A phenylalanine on a helix of the lumazine-binding protein from Xanthomonadales stands out at this target site, where it forms a hydrophobic patch with an isoleucine and a tyrosine. The design facing it is a minibinder of 70 residues.

Target sequence: MNSHRDVLDVAQKYLRGIYIGGSATLHEVFRESARVEDIVTGAFRSRSAAEYIATVASRQSPFAGGEEFAMAPTSITVLGDMAVVTADLRFLGNNYFNVLSFLRDNGRWGIAHKLFGSPRR

Starting binder: SAYKARLGRKIEAGANQIKKNPGKMSPDDLKLVTELVAELRAKFASGEPPDAEFERQIDDALYAIVDAIQ

Predicted complex (target, then binder):
Amino acid sequence: MNSHRDVLDVAQKYLRGIYIGGSATLHEVFRESARVEDIVTGAFRSRSAAEYIATVASRQSPFAGGEEFAMAPTSITVLGDMAVVTADLRFLGNNYFNVLSFLRDNGRWGIAHKLFGSPRR
Amino acid sequence: SAYKARLGRKIEAGANQIKKNPGKMSPDDLKLVTELVAELRAKFASGEPPDAEFERQIDDALYAIVDAIQ
Repeated sequence: MNSHRDVLDVAQKYLRGIYIGGSATLHEVFRESARVEDIVTGAFRSRSAAEYIATVASRQSPFAGGEEFAMAPTSITVLGDMAVVTADLRFLGNNYFNVLSFLRDNGRWGIAHKLFGSPRR
Repeated sequence: SAYKARLGRKIEAGANQIKKNPGKMSPDDLKLVTELVAELRAKFASGEPPDAEFERQIDDALYAIVDAIQ
């Protein structure tokens, strides 16, 4: 009933999915058509949600490595069937900033796009 | 298989985090997550091929462990 709460619930599930390396969890929160994009390595990279999830699941997760859970949303904007959530993440020893775009489709919120970067140096 | 091996490592990662953090969980939470890991280990050892539903069950148990520790 509260769209802000519904979007934040999906965003929190996403963050927990990243933390545990939970492939099944991440597939539930990403739309099948979603893209994940960054320039962290210095070159533009665009991956499907499936490719990105496989990468996350193939590494030792922060949970398995004993890292503290240090991930939180920093802002949310909801407008009708679309939303944007920003988040700060500590992930495998690095700090990242995520911009997550959401769509509500057939009553379900899912991540349509992930943009991320590191504010390093 | 590589898939089955990966799921086994996830189960054991959960077990390891329970073992390392007993003082950070209530007795009820500790009992719950210990039982969840035991159930996953039994299913993993059964010889039945793993599937997406089993992987989801593992992820849900890891969630419960994360919540119990925090």

All structures and outcomes here come from computation, and none has been measured.

At the start, that phenylalanine, target F63, meets binder Q17 from helix 1 and L62, I65 and V66 from helix 3. Binder D59 hydrogen-bonds to target A24 and T25, while binder R56 and D67 form salt bridges with target E28 and R16, respectively. Each round tests a substitution against the best design so far, called the reference.

## Round 1: K10→M

Binder K10, in helix 1, hydrogen-bonds to the backbone of target G21. What happens when uncharged methionine takes its place?

Result: Predicted affinity increases greatly, and K10→M enters the reference. M10 only brushes target I20, G21 and G22, while binder E55 gains contact with target A24. A nonpolar chain may be easier to accommodate beside I20 than a charged one.

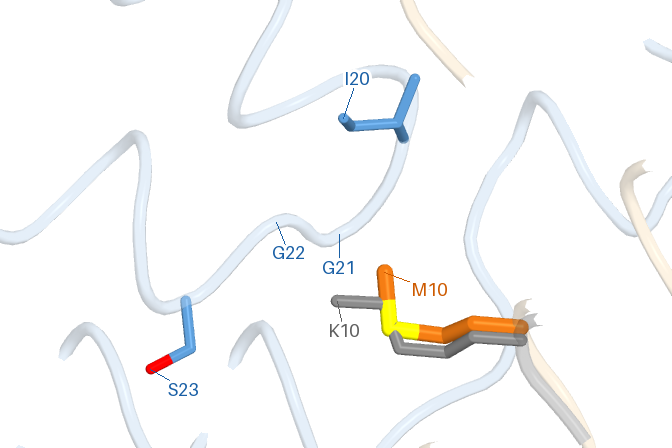
K10→M beside target I20, G21, G22 and S23, with the old side chain in gray, the new one in orange and target residues in blue. In every panel, a dashed line is a polar contact in that particular model; a bond that most other predictions lack is treated as absent in the text.

## Round 2: E35→A

Binder E35, in helix 2, has no lasting contact with the target. Does trimming it to alanine matter?

Result: The score is essentially unchanged, and E35 stays. Alanine also makes no consistent contact, which probably explains the indifference.

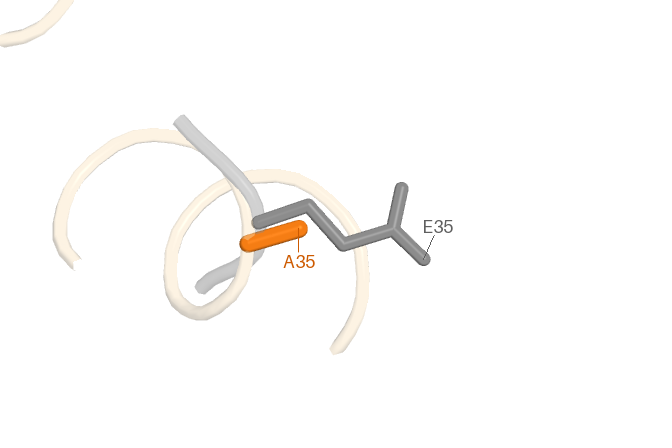
E35→A, with no target residue near enough to draw.

## Round 3: F44→L

Binder F44 also sits in helix 2 without engaging the target. What does the smaller leucine do here?

Result: The modelled interface improves, and F44→L is kept. L44 stays out of the interface, but binder Y63 gains a hydrogen bond to the backbone of target G17, while binder Q17 and D59 lose theirs to the backbones of target F63 and A24. Repacking within the binder may be responsible, though the contacts do not explain the gain.

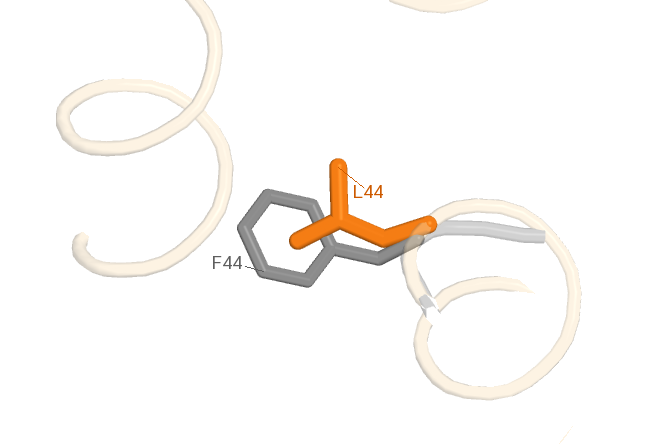
F44→L, with no target residue within drawing range.

## Round 4: G14→F

Binder G14, in helix 1, grazes target F63. How does an aromatic ring fare in this position?

Result: The design is far less likely to bind, by the model, and cannot be placed reliably on the target. G14 stays, perhaps because the close approach leaves no room for a ring.

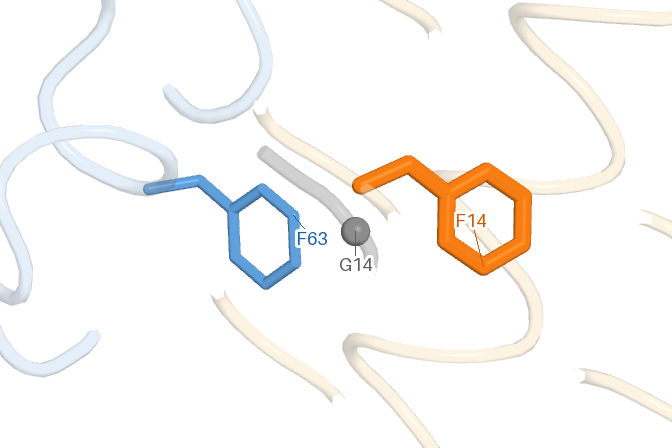
G14→F next to target F63.

## Round 5: D59→F

Binder D59, in helix 3, rests against target I20 and G22 and hydrogen-bonds to the backbone and side chain of T25. What follows from a swap to hydrophobic phenylalanine?

Result: The modelled interface deteriorates sharply, with no dependable pose, so D59 remains. The ring cannot reproduce those hydrogen bonds and is probably too bulky as well.

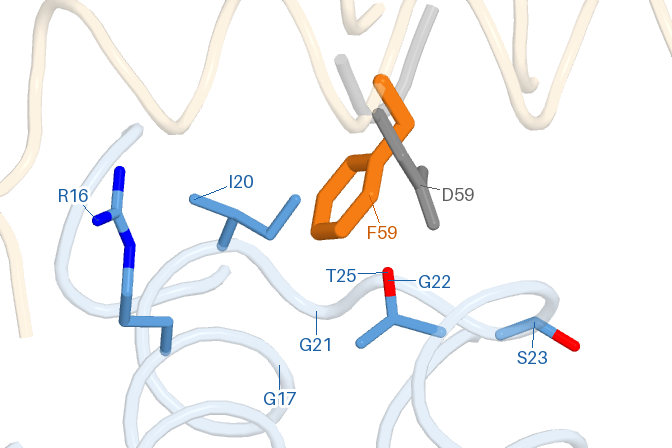
D59→F laid onto the earlier design's pose, among target residues including I20, G22 and T25.

## Round 6: Q70→M

Q70, at the binder's C-terminal end, makes no persistent target contact in this reference. Does methionine change anything?

Result: The variant is far inferior by the score, and its position on the target is uncertain. Q70 stays. The contacts offer no explanation for so large a loss.

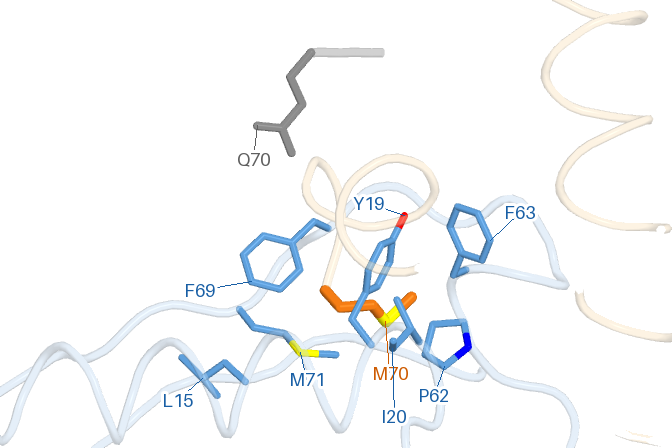
Q70→M laid onto the earlier design's pose, near target residues including Y19, F63 and F69.

## Round 7: R6→K

Binder R6, in helix 1, lies against target A57. How does lysine, with the same charge, compare?

Result: Predicted affinity decreases steeply, and R6 is retained. K6 still touches target A57 and adds a hydrogen bond to target S23, while binder R56 loses contact with target A24. These shifts hardly account for the drop, but they show that a new hydrogen bond need not mean a better design.

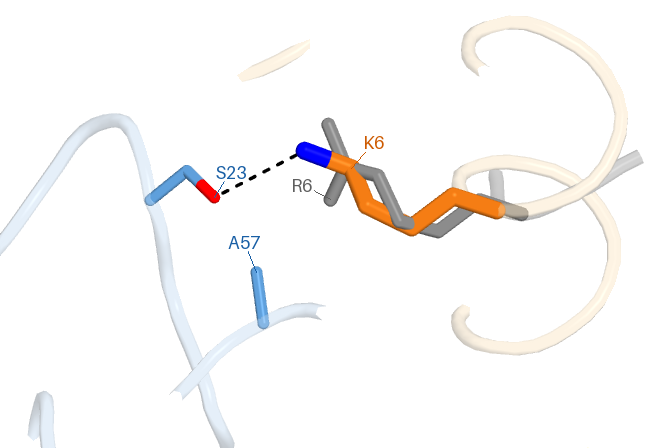
R6→K with target S23 and A57.

## Round 8: R56→V

Binder R56, in helix 3, touches target A24, hydrogen-bonds to T25 and pairs with E28, but also sits near the like charge of target K13. What is the net effect of a short, neutral valine?

Result: The modelled interaction gets much weaker, and no trustworthy pose emerges. R56 stays, its polar contacts apparently outweighing any repulsion. Valine's poor fit to helices may also contribute.

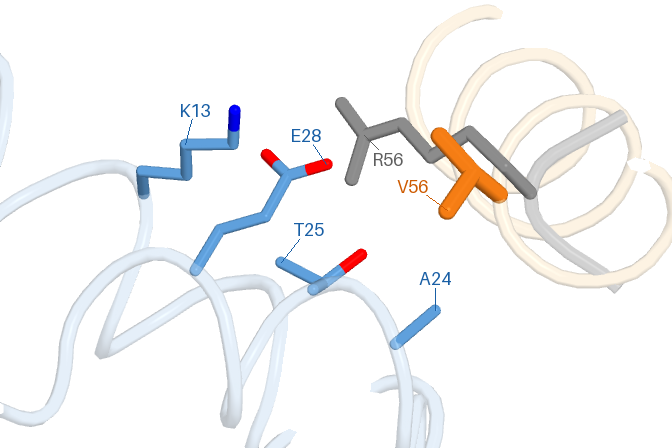
R56→V with target K13, A24, T25 and E28.

## Round 9: Q17→L

Binder Q17, in helix 1, leans on target F63. How does nonpolar leucine do beside that ring?

Result: By the model, binding becomes far less likely, and the placement is unreliable. Q17 remains. Its amide bonded to the backbone of target F63 in earlier designs, so losing that option may matter.

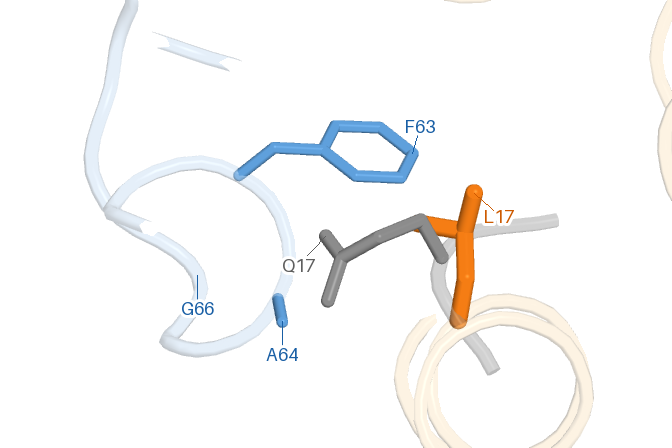
Q17→L near target F63, A64 and G66.

## Round 10: Y63→I

Binder Y63, in helix 3, contacts target R16, I20 and T25, with hydrogen bonds to T25 and the backbone of G17. What comes of exchanging it for the smaller, nonpolar isoleucine?

Result: The modelled interaction gets stronger, and Y63→I joins the reference. I63 keeps the contacts with target R16 and I20. Binder Q17 and D59 recover their backbone hydrogen bonds to target F63 and A24, and binder A13 now meets target F63, although binder R56 loses contact with target A24. A compact side chain may let the neighbouring residues settle more closely.

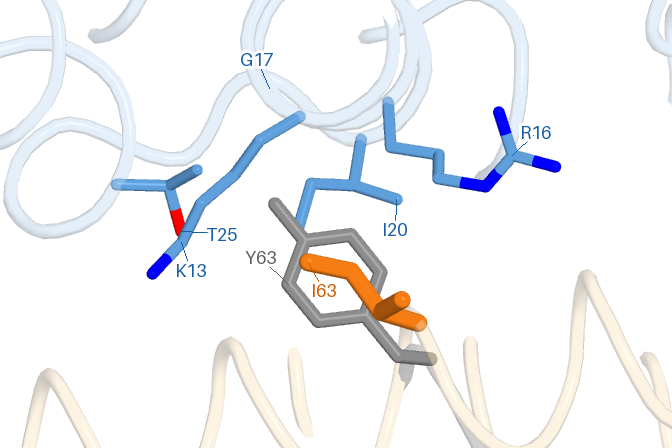
Y63→I with target K13, R16, G17, I20 and T25.

## Round 11: I63→E

Binder I63 now nestles against target R16 and I20. How does a negative glutamate fare beside the arginine?

Result: Predicted affinity decreases, so I63 stays. E63 only skims target R16, I20 and T25, forming no salt bridge, and binder V66 and Q70 lose the contacts they have with target F69 in the reference. This spot seems to favor nonpolar packing over an opposite charge.

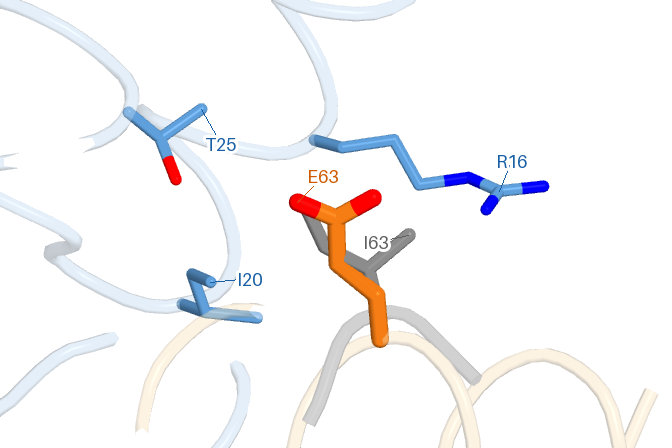
I63→E with target R16, I20 and T25.

## Round 12: I63→W

What if binder I63, still against target R16 and I20, becomes the much larger tryptophan?

Result: The modelled interface deteriorates badly, and I63 is retained. W63 reaches target Y19 and F69 as well as R16 and I20. However, binder D67 loses its salt bridge to target R16, and binder A13 and V66 lose touch with target F63 and F69, respectively. The ring probably gains its contacts by displacing its neighbours.

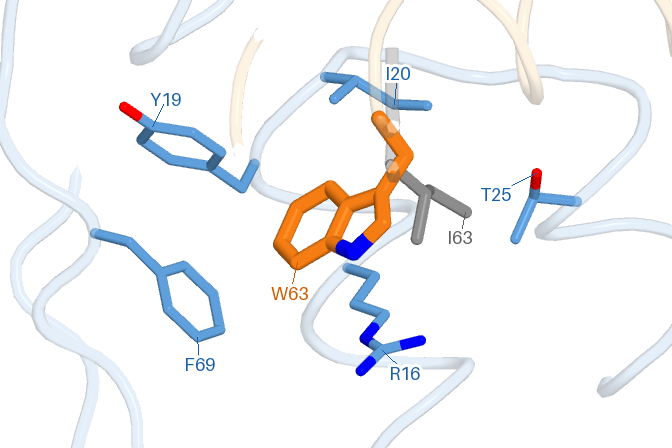
I63→W with target R16, Y19, I20, T25 and F69.

## Round 13: G14→W

Binder G14 still has only glancing contact with target F63. How does the current reference respond to tryptophan here?

Result: The design is greatly inferior by the score, and G14 stays. W14 finds no stable target contact, and binder E55 parts from target A24. As with phenylalanine, bulk here probably disturbs how helix 1 sits.

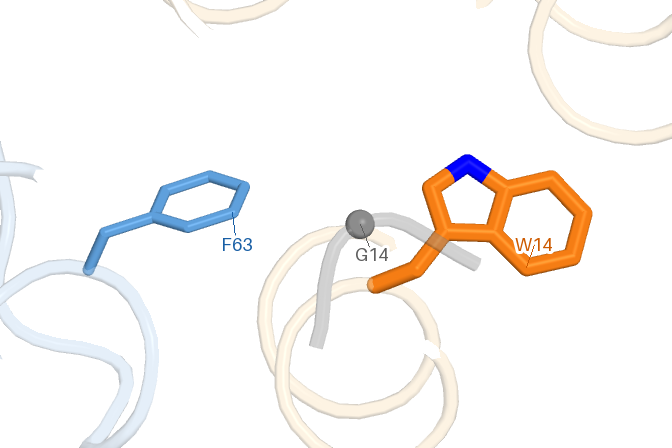
G14→W beside target F63.

## Round 14: D59→M

Binder D59 now touches target I20, G22 and T25, hydrogen-bonding to the backbones of A24 and T25 and to the T25 side chain. What does flexible methionine do in its place?

Result: Predicted affinity decreases drastically, with no convincing pose, and D59 remains. Flexibility apparently cannot make up for losing a good hydrogen-bond acceptor.

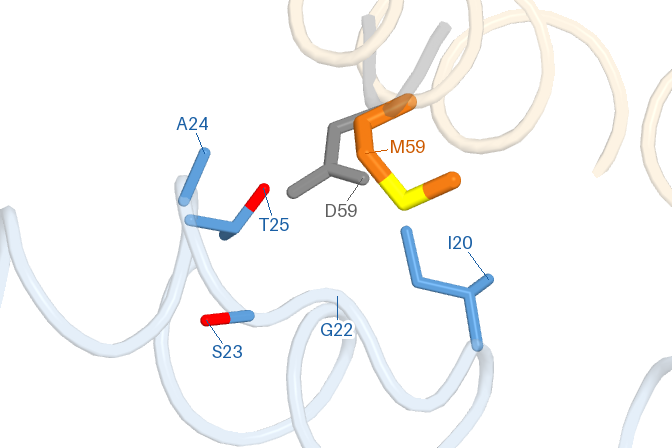
D59→M with target I20, G22, S23, A24 and T25.

## Round 15: D59→Q

Glutamine is polar too, but longer than aspartate and neutral. How does it compare with binder D59 as a partner for target A24 and T25?

Result: The modelled interaction gets far weaker, so D59 stays. Q59 keeps the same hydrogen-bond partners and touches target I20, G22 and A24, yet binder R6 and E55 lose contact with target A57 and A24. The extra length may shift the binder, or the charge itself may matter.

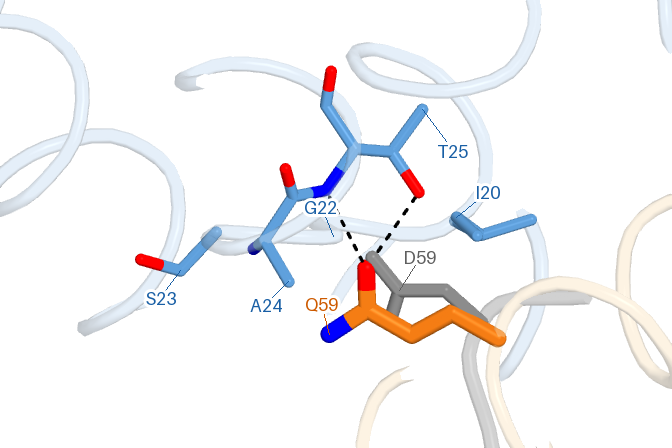
D59→Q with target I20, G22, S23, A24 and T25.

## Round 16: D59→S

Serine offers a short side chain with a hydroxyl. What happens when it replaces binder D59 opposite target A24 and T25?

Result: The model rates this design much less likely to bind, and D59 is kept. S59 makes only faint contact with target I20, G22, A24 and T25. Together, the substitutions here suggest a need for aspartate's combination of reach and charge, which suits the backbone NH groups at the start of a target helix.

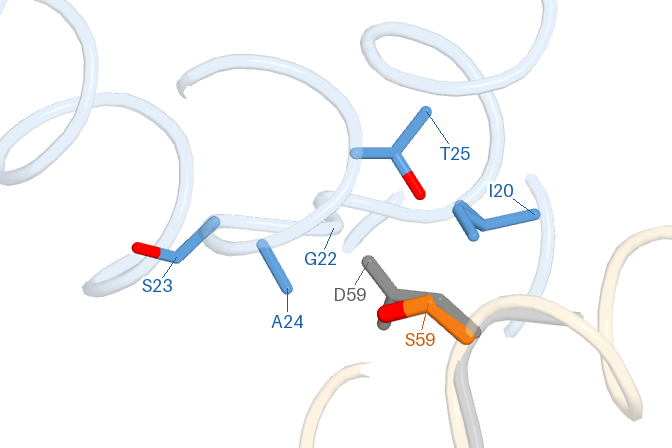
D59→S with target I20, G22, S23, A24 and T25.

## Round 17: L62→F

Binder L62, in helix 3, fits against target I20 and F63. How does this hydrophobic patch receive a phenylalanine?

Result: The modelled interface deteriorates markedly, and L62 stays. F62 touches the same residues, but binder R6 and E55 separate from target A57 and A24. The larger ring may prop the surfaces apart.

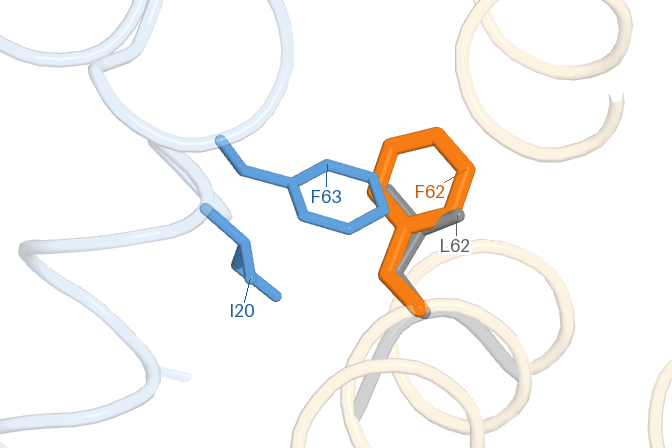
L62→F against target I20 and F63.

## Round 18: Q70→I

In this reference, the binder's terminal Q70 rests on target F69. What difference does isoleucine make?

Result: Predicted affinity holds about level, and Q70 remains. I70 also touches target F69, suggesting that either side chain can supply this contact. The methionine result, from an earlier reference, remains unexplained.

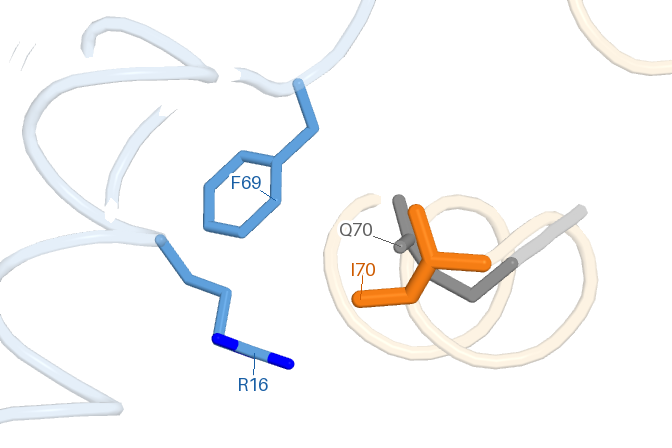
Q70→I with target R16 and F69.

## What the target favors

The best design combines K10→M/F44→L/Y63→I and is far superior to the start by the score, with a confidently predicted interface.

Final binder: SAYKARLGRMIEAGANQIKKNPGKMSPDDLKLVTELVAELRAKLASGEPPDAEFERQIDDALIAIVDAIQ

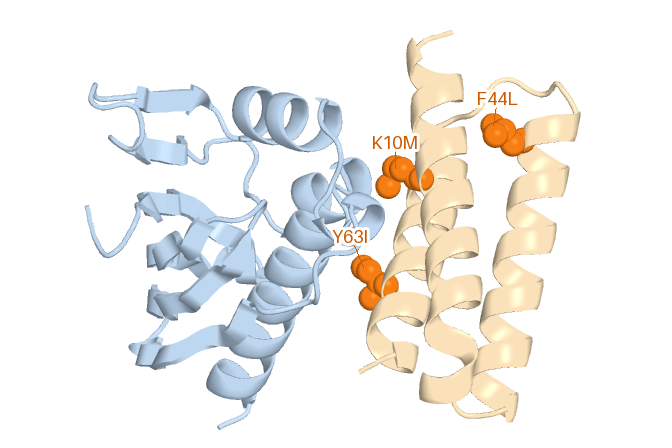
The final complex, with the target in pale blue, the binder in pale orange and the side chains changed by K10→M/F44→L/Y63→I as orange spheres.

The predictions favor compact nonpolar side chains along binder helix 3, where L62, I63, I65 and V66 cover the patch around target Y19, I20, F63 and F69. Polar contacts flank them: binder D59 bonds to target A24 and T25 and outperforms every replacement tried, while binder D67 pairs with target R16. Arginine is preferred to valine at binder position 56.

In binder helix 1, the predictions favor R6 against target A57, methionine over lysine at position 10, and a small G14, with A13 and Q17 meeting target F63. Away from the interface, leucine is preferred to phenylalanine at binder position 44.

They disfavor large rings at binder positions 14, 62 and 63, glutamate at 63, leucine at 17 and, in the one setting tried, methionine at 70. Above all, they favor side chains that fit without costing their neighbours' contacts.